# Side-chain swaps in a minibinder for aminodeoxychorismate/anthranilate synthase component 2

The starting design is a 65-residue minibinder that rests four strands and a C-terminal loop against its target, bacterial aminodeoxychorismate/anthranilate synthase component 2. All structures and binding outcomes here come from computation, not measurement.

Target sequence: MIALIDNYDSFTFNVYDYLARQCDVRVFRNTDSLESMKGIGATGIVISPGPSHPAHSLLSLQAIDYFKDKVPVLGICLGMQAIGYYFGKPIRRARSIMHGKVDRMDHYGGTLFDGIDREFQAVRYHSLVVECDDRDLKVCAISRSDGEVMAFEHRSAKVFGLQFHPESYATPDGMRFIKNFLEVCNGNC

Starting design: GKKAEAERIIEELKKDNTPISEIEEEDGSIYVGFRNKKTGALVEFKYNAETDEIEVEVIDFDKFR

The binder's first strand runs beside the target strand formed by Ile91, Arg92 and Arg93. Its middle strands face the target loop from His53 to His56 and the helix bearing Tyr85 and Tyr86. Its fourth strand and terminal loop reach the target helix that carries Leu58, Leu61, Gln62 and Asp65. Each round modifies the running best, initially this design, and is judged against it.

## Round 1

Q: What happens with S21P, in the binder's first strand?

A: Predicted binding is weaker. Binder Ser21 hydrogen-bonds to target His53 and to the backbone of target Ile91, which it also packs against. The proline variant cannot be placed reliably on the target. Proline has no hydroxyl or backbone NH, and may distort this strand.

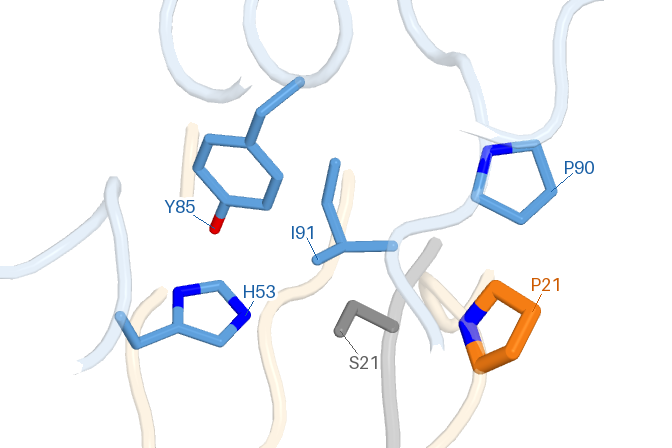
S21P overlaid on the earlier pose, with the old side chain gray, the new one orange, and target His53, Tyr85, Pro90 and Ile91 blue. Each close-up shows one of several predicted models, with close polar atoms joined by dashes; a bond that most other predictions lack is treated as absent in the text.

## Round 2

Q: How do L42H, in the third strand, and F61Q, in the terminal loop, fare together?

A: The calculation disfavors the pair. Binder Leu42 touches target Leu61 and Tyr85, while binder Phe61 lies against target Leu61, Gln62, Asp65 and Tyr86. The variant has no dependable pose. Polar side chains probably suit this largely hydrophobic patch less well, though the two effects cannot be separated here.

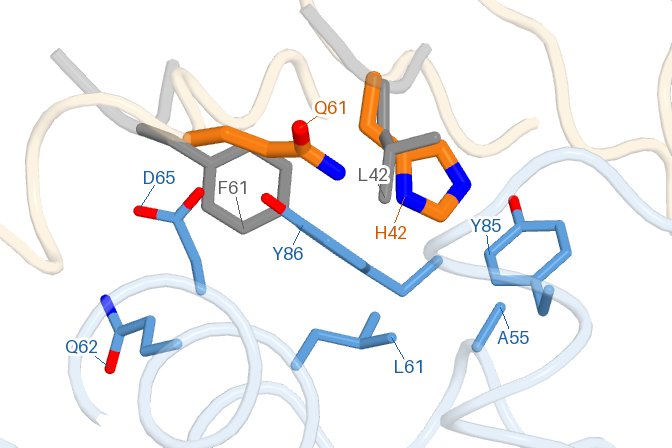
L42H and F61Q overlaid on the earlier pose, near target Leu61, Gln62, Tyr85 and Tyr86.

## Round 3

Q: What does R65L do at the binder's C-terminus?

A: It weakens predicted binding. Binder Arg65 forms a salt bridge with target Asp65. Uncharged leucine cannot supply that pairing, which may be why the variant's placement becomes uncertain.

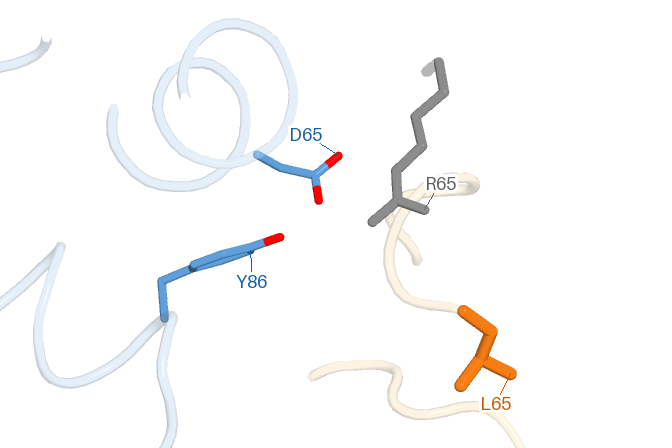
R65L overlaid on the earlier pose, beside target Asp65 and Tyr86.

## Round 4

Q: How does F61Y, in the terminal loop, compare?

A: This swap is disfavored by the calculation. Tyrosine retains the ring that binder Phe61 sets against target Leu61 and Tyr86, yet no trustworthy pose emerges. Its added hydroxyl may crowd the site or be buried without a partner.

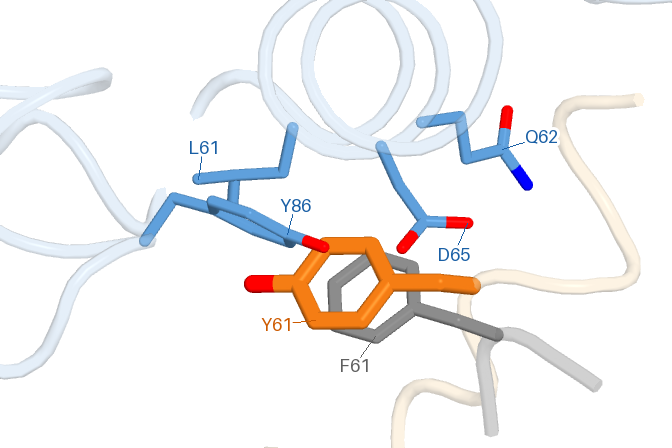
F61Y overlaid on the earlier pose, among target Leu61, Gln62, Asp65 and Tyr86.

## Round 5

Q: What follows from E24D, in the first strand?

A: Predicted binding comes out weaker. Binder Glu24 hydrogen-bonds to target Arg93 through its own backbone, as aspartate could in principle also do. The variant nevertheless lacks a reliable pose, and the contacts do not explain why.

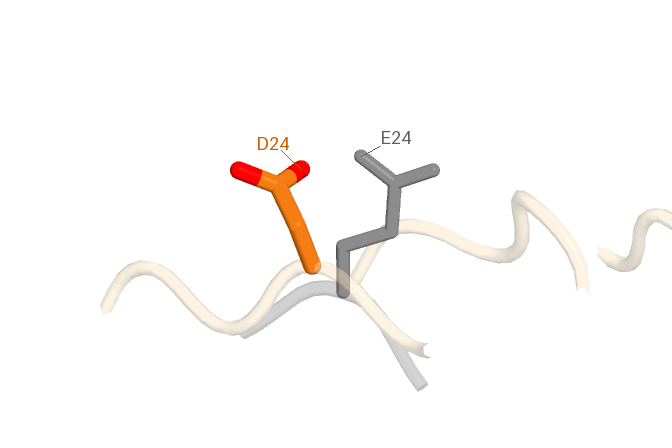
E24D, with no target residue near enough to draw.

## Round 6

Q: What is the effect of S21E, in the same strand?

A: The calculation disfavors it. Binder Ser21's small hydroxyl, which engages target His53 and the Ile91 backbone, gives way to a carboxylate, and the model cannot settle on a placement. A charge may be costly to bury so close to the target's backbone.

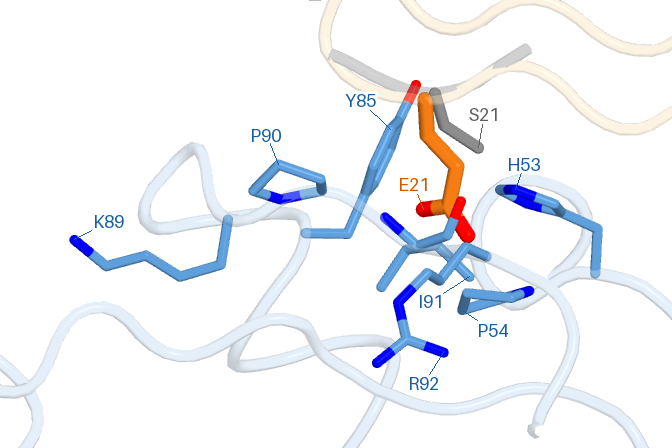
S21E overlaid on the earlier pose, near target His53, Pro54, Tyr85 and Ile91.

## Round 7

Q: How does the binder respond to R65P at its C-terminus?

A: Its predicted binding is weaker. Proline cannot reproduce binder Arg65's salt bridge to target Asp65, and no clear pose results. Together with the leucine result, this suggests that the positive charge matters.

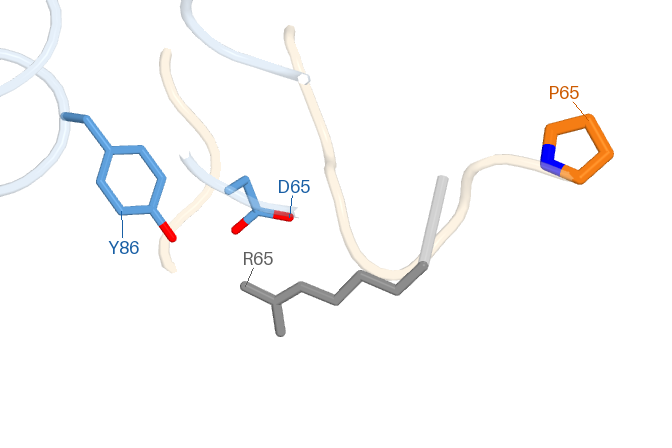
R65P overlaid on the earlier pose, beside target Asp65 and Tyr86.

## Round 8

Q: What comes of F61N, in the terminal loop?

A: Asparagine is disfavored by the calculation. Small and polar, it probably cannot cover target Leu61 and Tyr86 as the binder's phenyl ring does. The variant's position is too uncertain to assign new contacts.

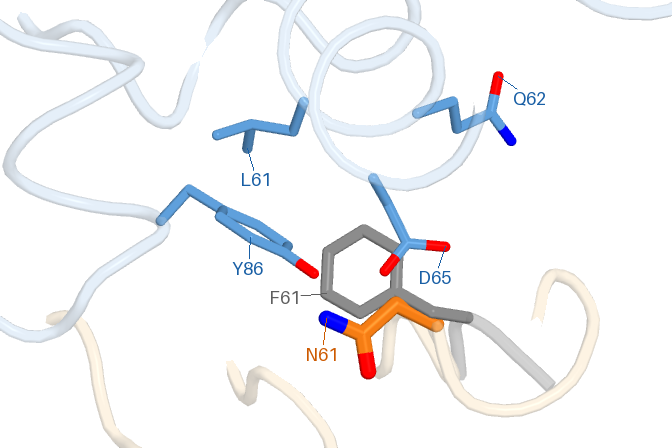
F61N overlaid on the earlier pose, among target Leu61, Gln62, Asp65 and Tyr86.

## Round 9

Q: What about F64L, further along that loop?

A: Predicted binding is about the same. Binder Phe64 makes a backbone hydrogen bond to target Lys38, whereas leucine rests against target Gln62. Elsewhere, binder Ile20 gains a backbone hydrogen bond with target Ile91, binder Glu44 gains a hydrogen bond to target Tyr85, and binder Leu42 loses touch with target Leu61. These shifts may offset one another, and the swap is not kept.

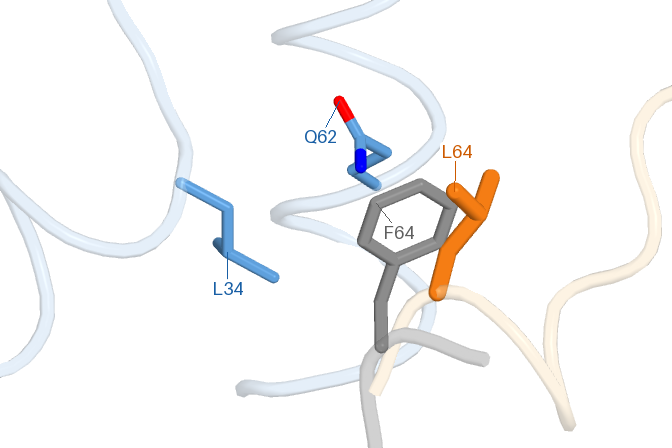
F64L, with target Leu34 and Gln62.

## Round 10

Q: How does F61V, also in the loop, fare?

A: It gives weaker predicted binding. Valine is hydrophobic but likely too short to span the target surface from Leu61 to Tyr86, and the variant has no reliable placement. With tyrosine and asparagine also disfavored, binder position 61 seems to need phenylalanine's shape as well as its nonpolar character.

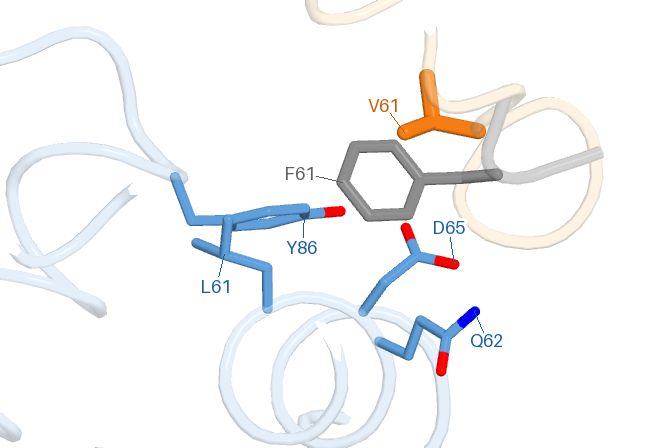
F61V overlaid on the earlier pose, among target Leu61, Gln62, Asp65 and Tyr86.

## Round 11

Q: What does R35E do in the second strand?

A: The charge reversal is disfavored by the calculation. Binder Arg35 hydrogen-bonds to the backbone of target Tyr86, near the end of a helix. Glutamate cannot donate such a bond and may be repelled by carbonyl oxygens there. No convincing pose is found, and the starting design remains the running best.

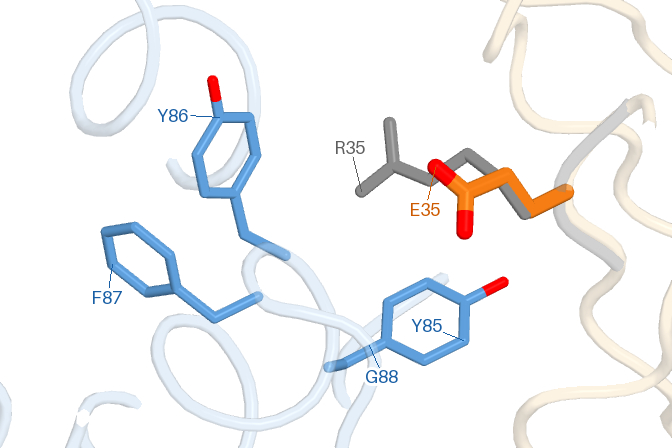
R35E overlaid on the earlier pose, near target Tyr85, Tyr86, Phe87 and Gly88.

## Round 12

Q: What happens when I20L, in the first strand, comes with V32A, in the second?

A: Predicted binding is stronger, and the pair becomes the running best. Binder Leu20 keeps isoleucine's packing against target Tyr85 and Gly88 and adds a backbone-to-backbone hydrogen bond with target Ile91. Binder Ile23 also gains contact with target Arg93. Binder position 32 has no persistent target contact as either valine or alanine. Closer strand pairing is a plausible cause, but neither swap can be credited alone.

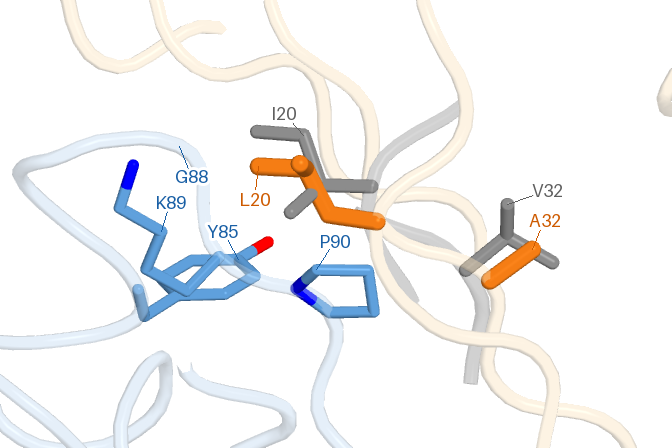
I20L and V32A, with target Tyr85, Gly88, Lys89 and Pro90.

## Round 13

Q: How does S21M, in the first strand, compare?

A: The calculation favors it, and it is carried forward. Binder position 21 trades serine's hydrogen bonds to target His53 and Ile91 for methionine's packing against target Pro54 and Ile91. Binder Ile23 now reaches target Leu128, while binder Tyr31 loses its hydrogen bond to target Tyr85. A flexible, nonpolar side chain here appears to be worth more than the bonds given up.

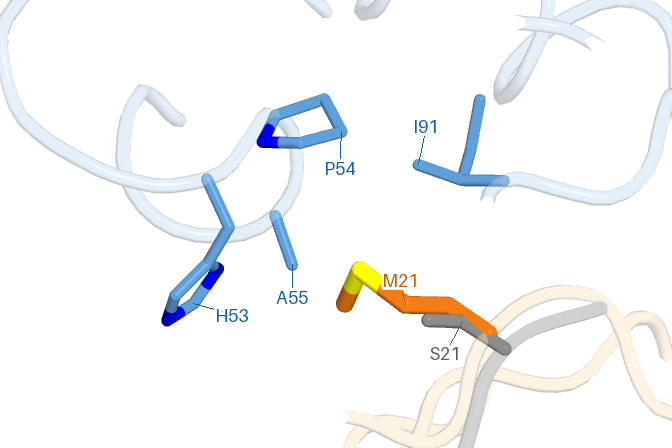
S21M, with target His53, Pro54, Ala55 and Ile91.

## Round 14

Q: What follows from M21N at the same position?

A: Predicted binding is far weaker, so methionine stays. Binder Met21 lies against target Pro54 and Ile91, while the asparagine variant cannot be positioned with any certainty. Its short, polar amide probably offers neither methionine's nonpolar reach nor serine's compact fit.

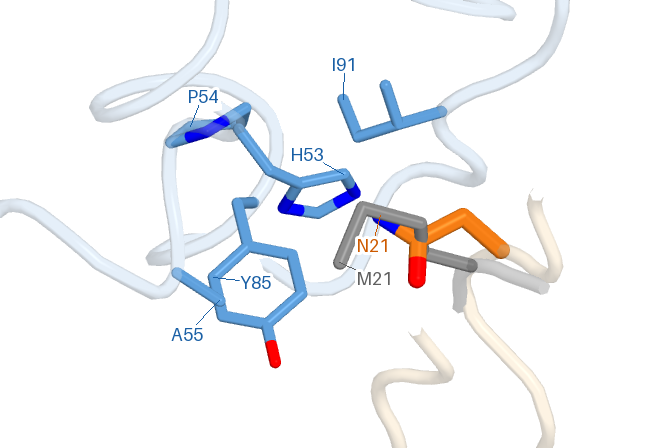
M21N, with target His53, Pro54, Ala55, Tyr85 and Ile91.

## Round 15

Q: What is the effect of E44P, in the third strand?

A: This swap is favored by the calculation and joins the running best. Just before it, binder Glu44 hydrogen-bonds to target Tyr85; proline instead sits against target His56. Binder Met21 gains contact with target Ala55, binder Tyr31 with target His56, and binder Glu25 forms a hydrogen bond to target His53. Proline often disrupts strands, but here it seems to let the binder nestle closer to this target loop.

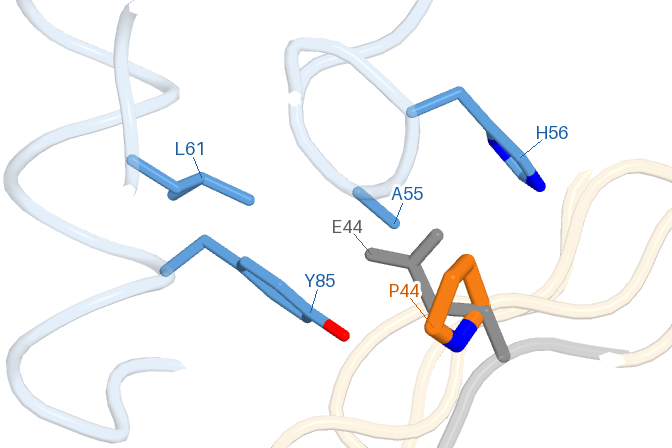
E44P, with target Ala55, His56, Leu61 and Tyr85.

## Round 16

Q: How does R35A, in the second strand, fare?

A: The calculation strongly disfavors it. Alanine cannot make binder Arg35's hydrogen bond to the target Tyr86 backbone, and no dependable pose remains. Since alanine adds no negative charge, losing arginine itself is probably a cost in both this swap and R35E.

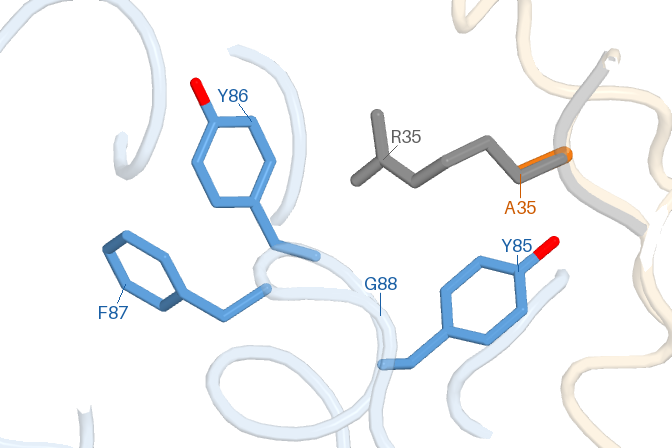
R35A overlaid on the earlier pose, near target Tyr85, Tyr86, Phe87 and Gly88.

## Round 17

Q: What does D60N do in the fourth strand?

A: Predicted binding is essentially unchanged, and the swap is not kept. Neither aspartate nor asparagine at binder position 60 makes lasting contact with the target, so this charge probably matters little to the interface.

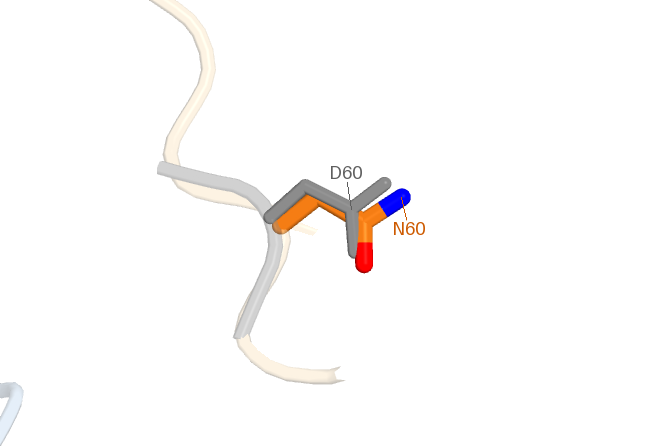
D60N, with no target residue near enough to draw.

## Round 18

Q: What comes of M21W, in the first strand?

A: Tryptophan makes predicted binding far weaker. It keeps binder Met21's current contacts with target His53, Pro54, Ala55 and Ile91, and adds target Tyr85. However, binder Ile23 loses target Arg92, binder Phe61 loses target Gln62, and binder Pro44 shifts from target His56 to Ala55. The bulky ring may gain local contact by pushing the wider interface out of alignment.

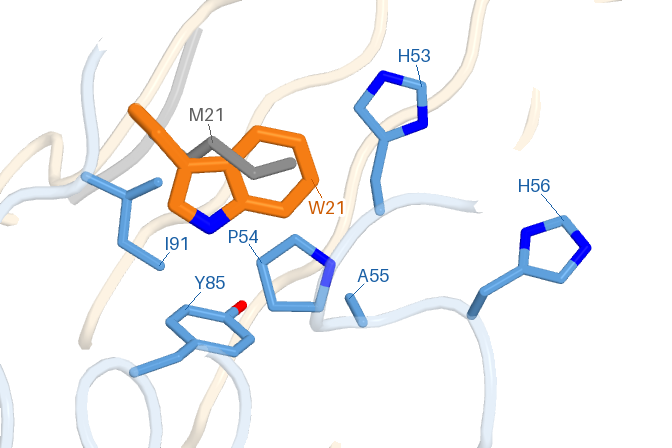
M21W, with target His53, Pro54, Ala55, His56, Tyr85 and Ile91.

## The resulting design

The overall best carries I20L, V32A, S21M and E44P. Its predicted binding is far stronger than the starting design's, and its interface is modelled with confidence.

Final design: GKKAEAERIIEELKKDNTPLMEIEEEDGSIYAGFRNKKTGALVPFKYNAETDEIEVEVIDFDKFR

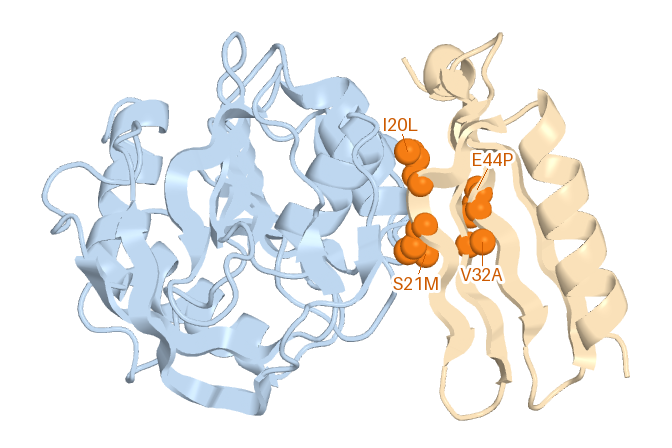
The whole final complex, with the target pale blue, the binder pale orange, and side chains that differ from the start as orange spheres.

## What this target wants from a binder

The predictions favor a first strand that hydrogen-bonds through its backbone to target Ile91 and Arg93. Along it, binder Leu20 and Ile23 provide nonpolar packing, and binder Glu25 forms a salt bridge with target Arg93. Leu20 is tested only together with Ala32. At binder position 21, flexible, nonpolar methionine is preferred over serine, while proline, glutamate, asparagine and bulky tryptophan are disfavored.

Against the target helices, the calculation favors keeping binder Arg35 as a donor to the target Tyr86 backbone, and binder Arg65 as a positive partner for target Asp65. Binder Leu42 and Phe61 cover the hydrophobic patch around target Leu61, with phenylalanine preferred over smaller or more polar replacements at 61. Facing target His56, proline is favored over glutamate at binder position 44.

D60N and F64L make little predicted difference. The predictions argue against removing either arginine, shortening binder Glu24, putting polar groups on the hydrophobic patch, or overfilling binder position 21.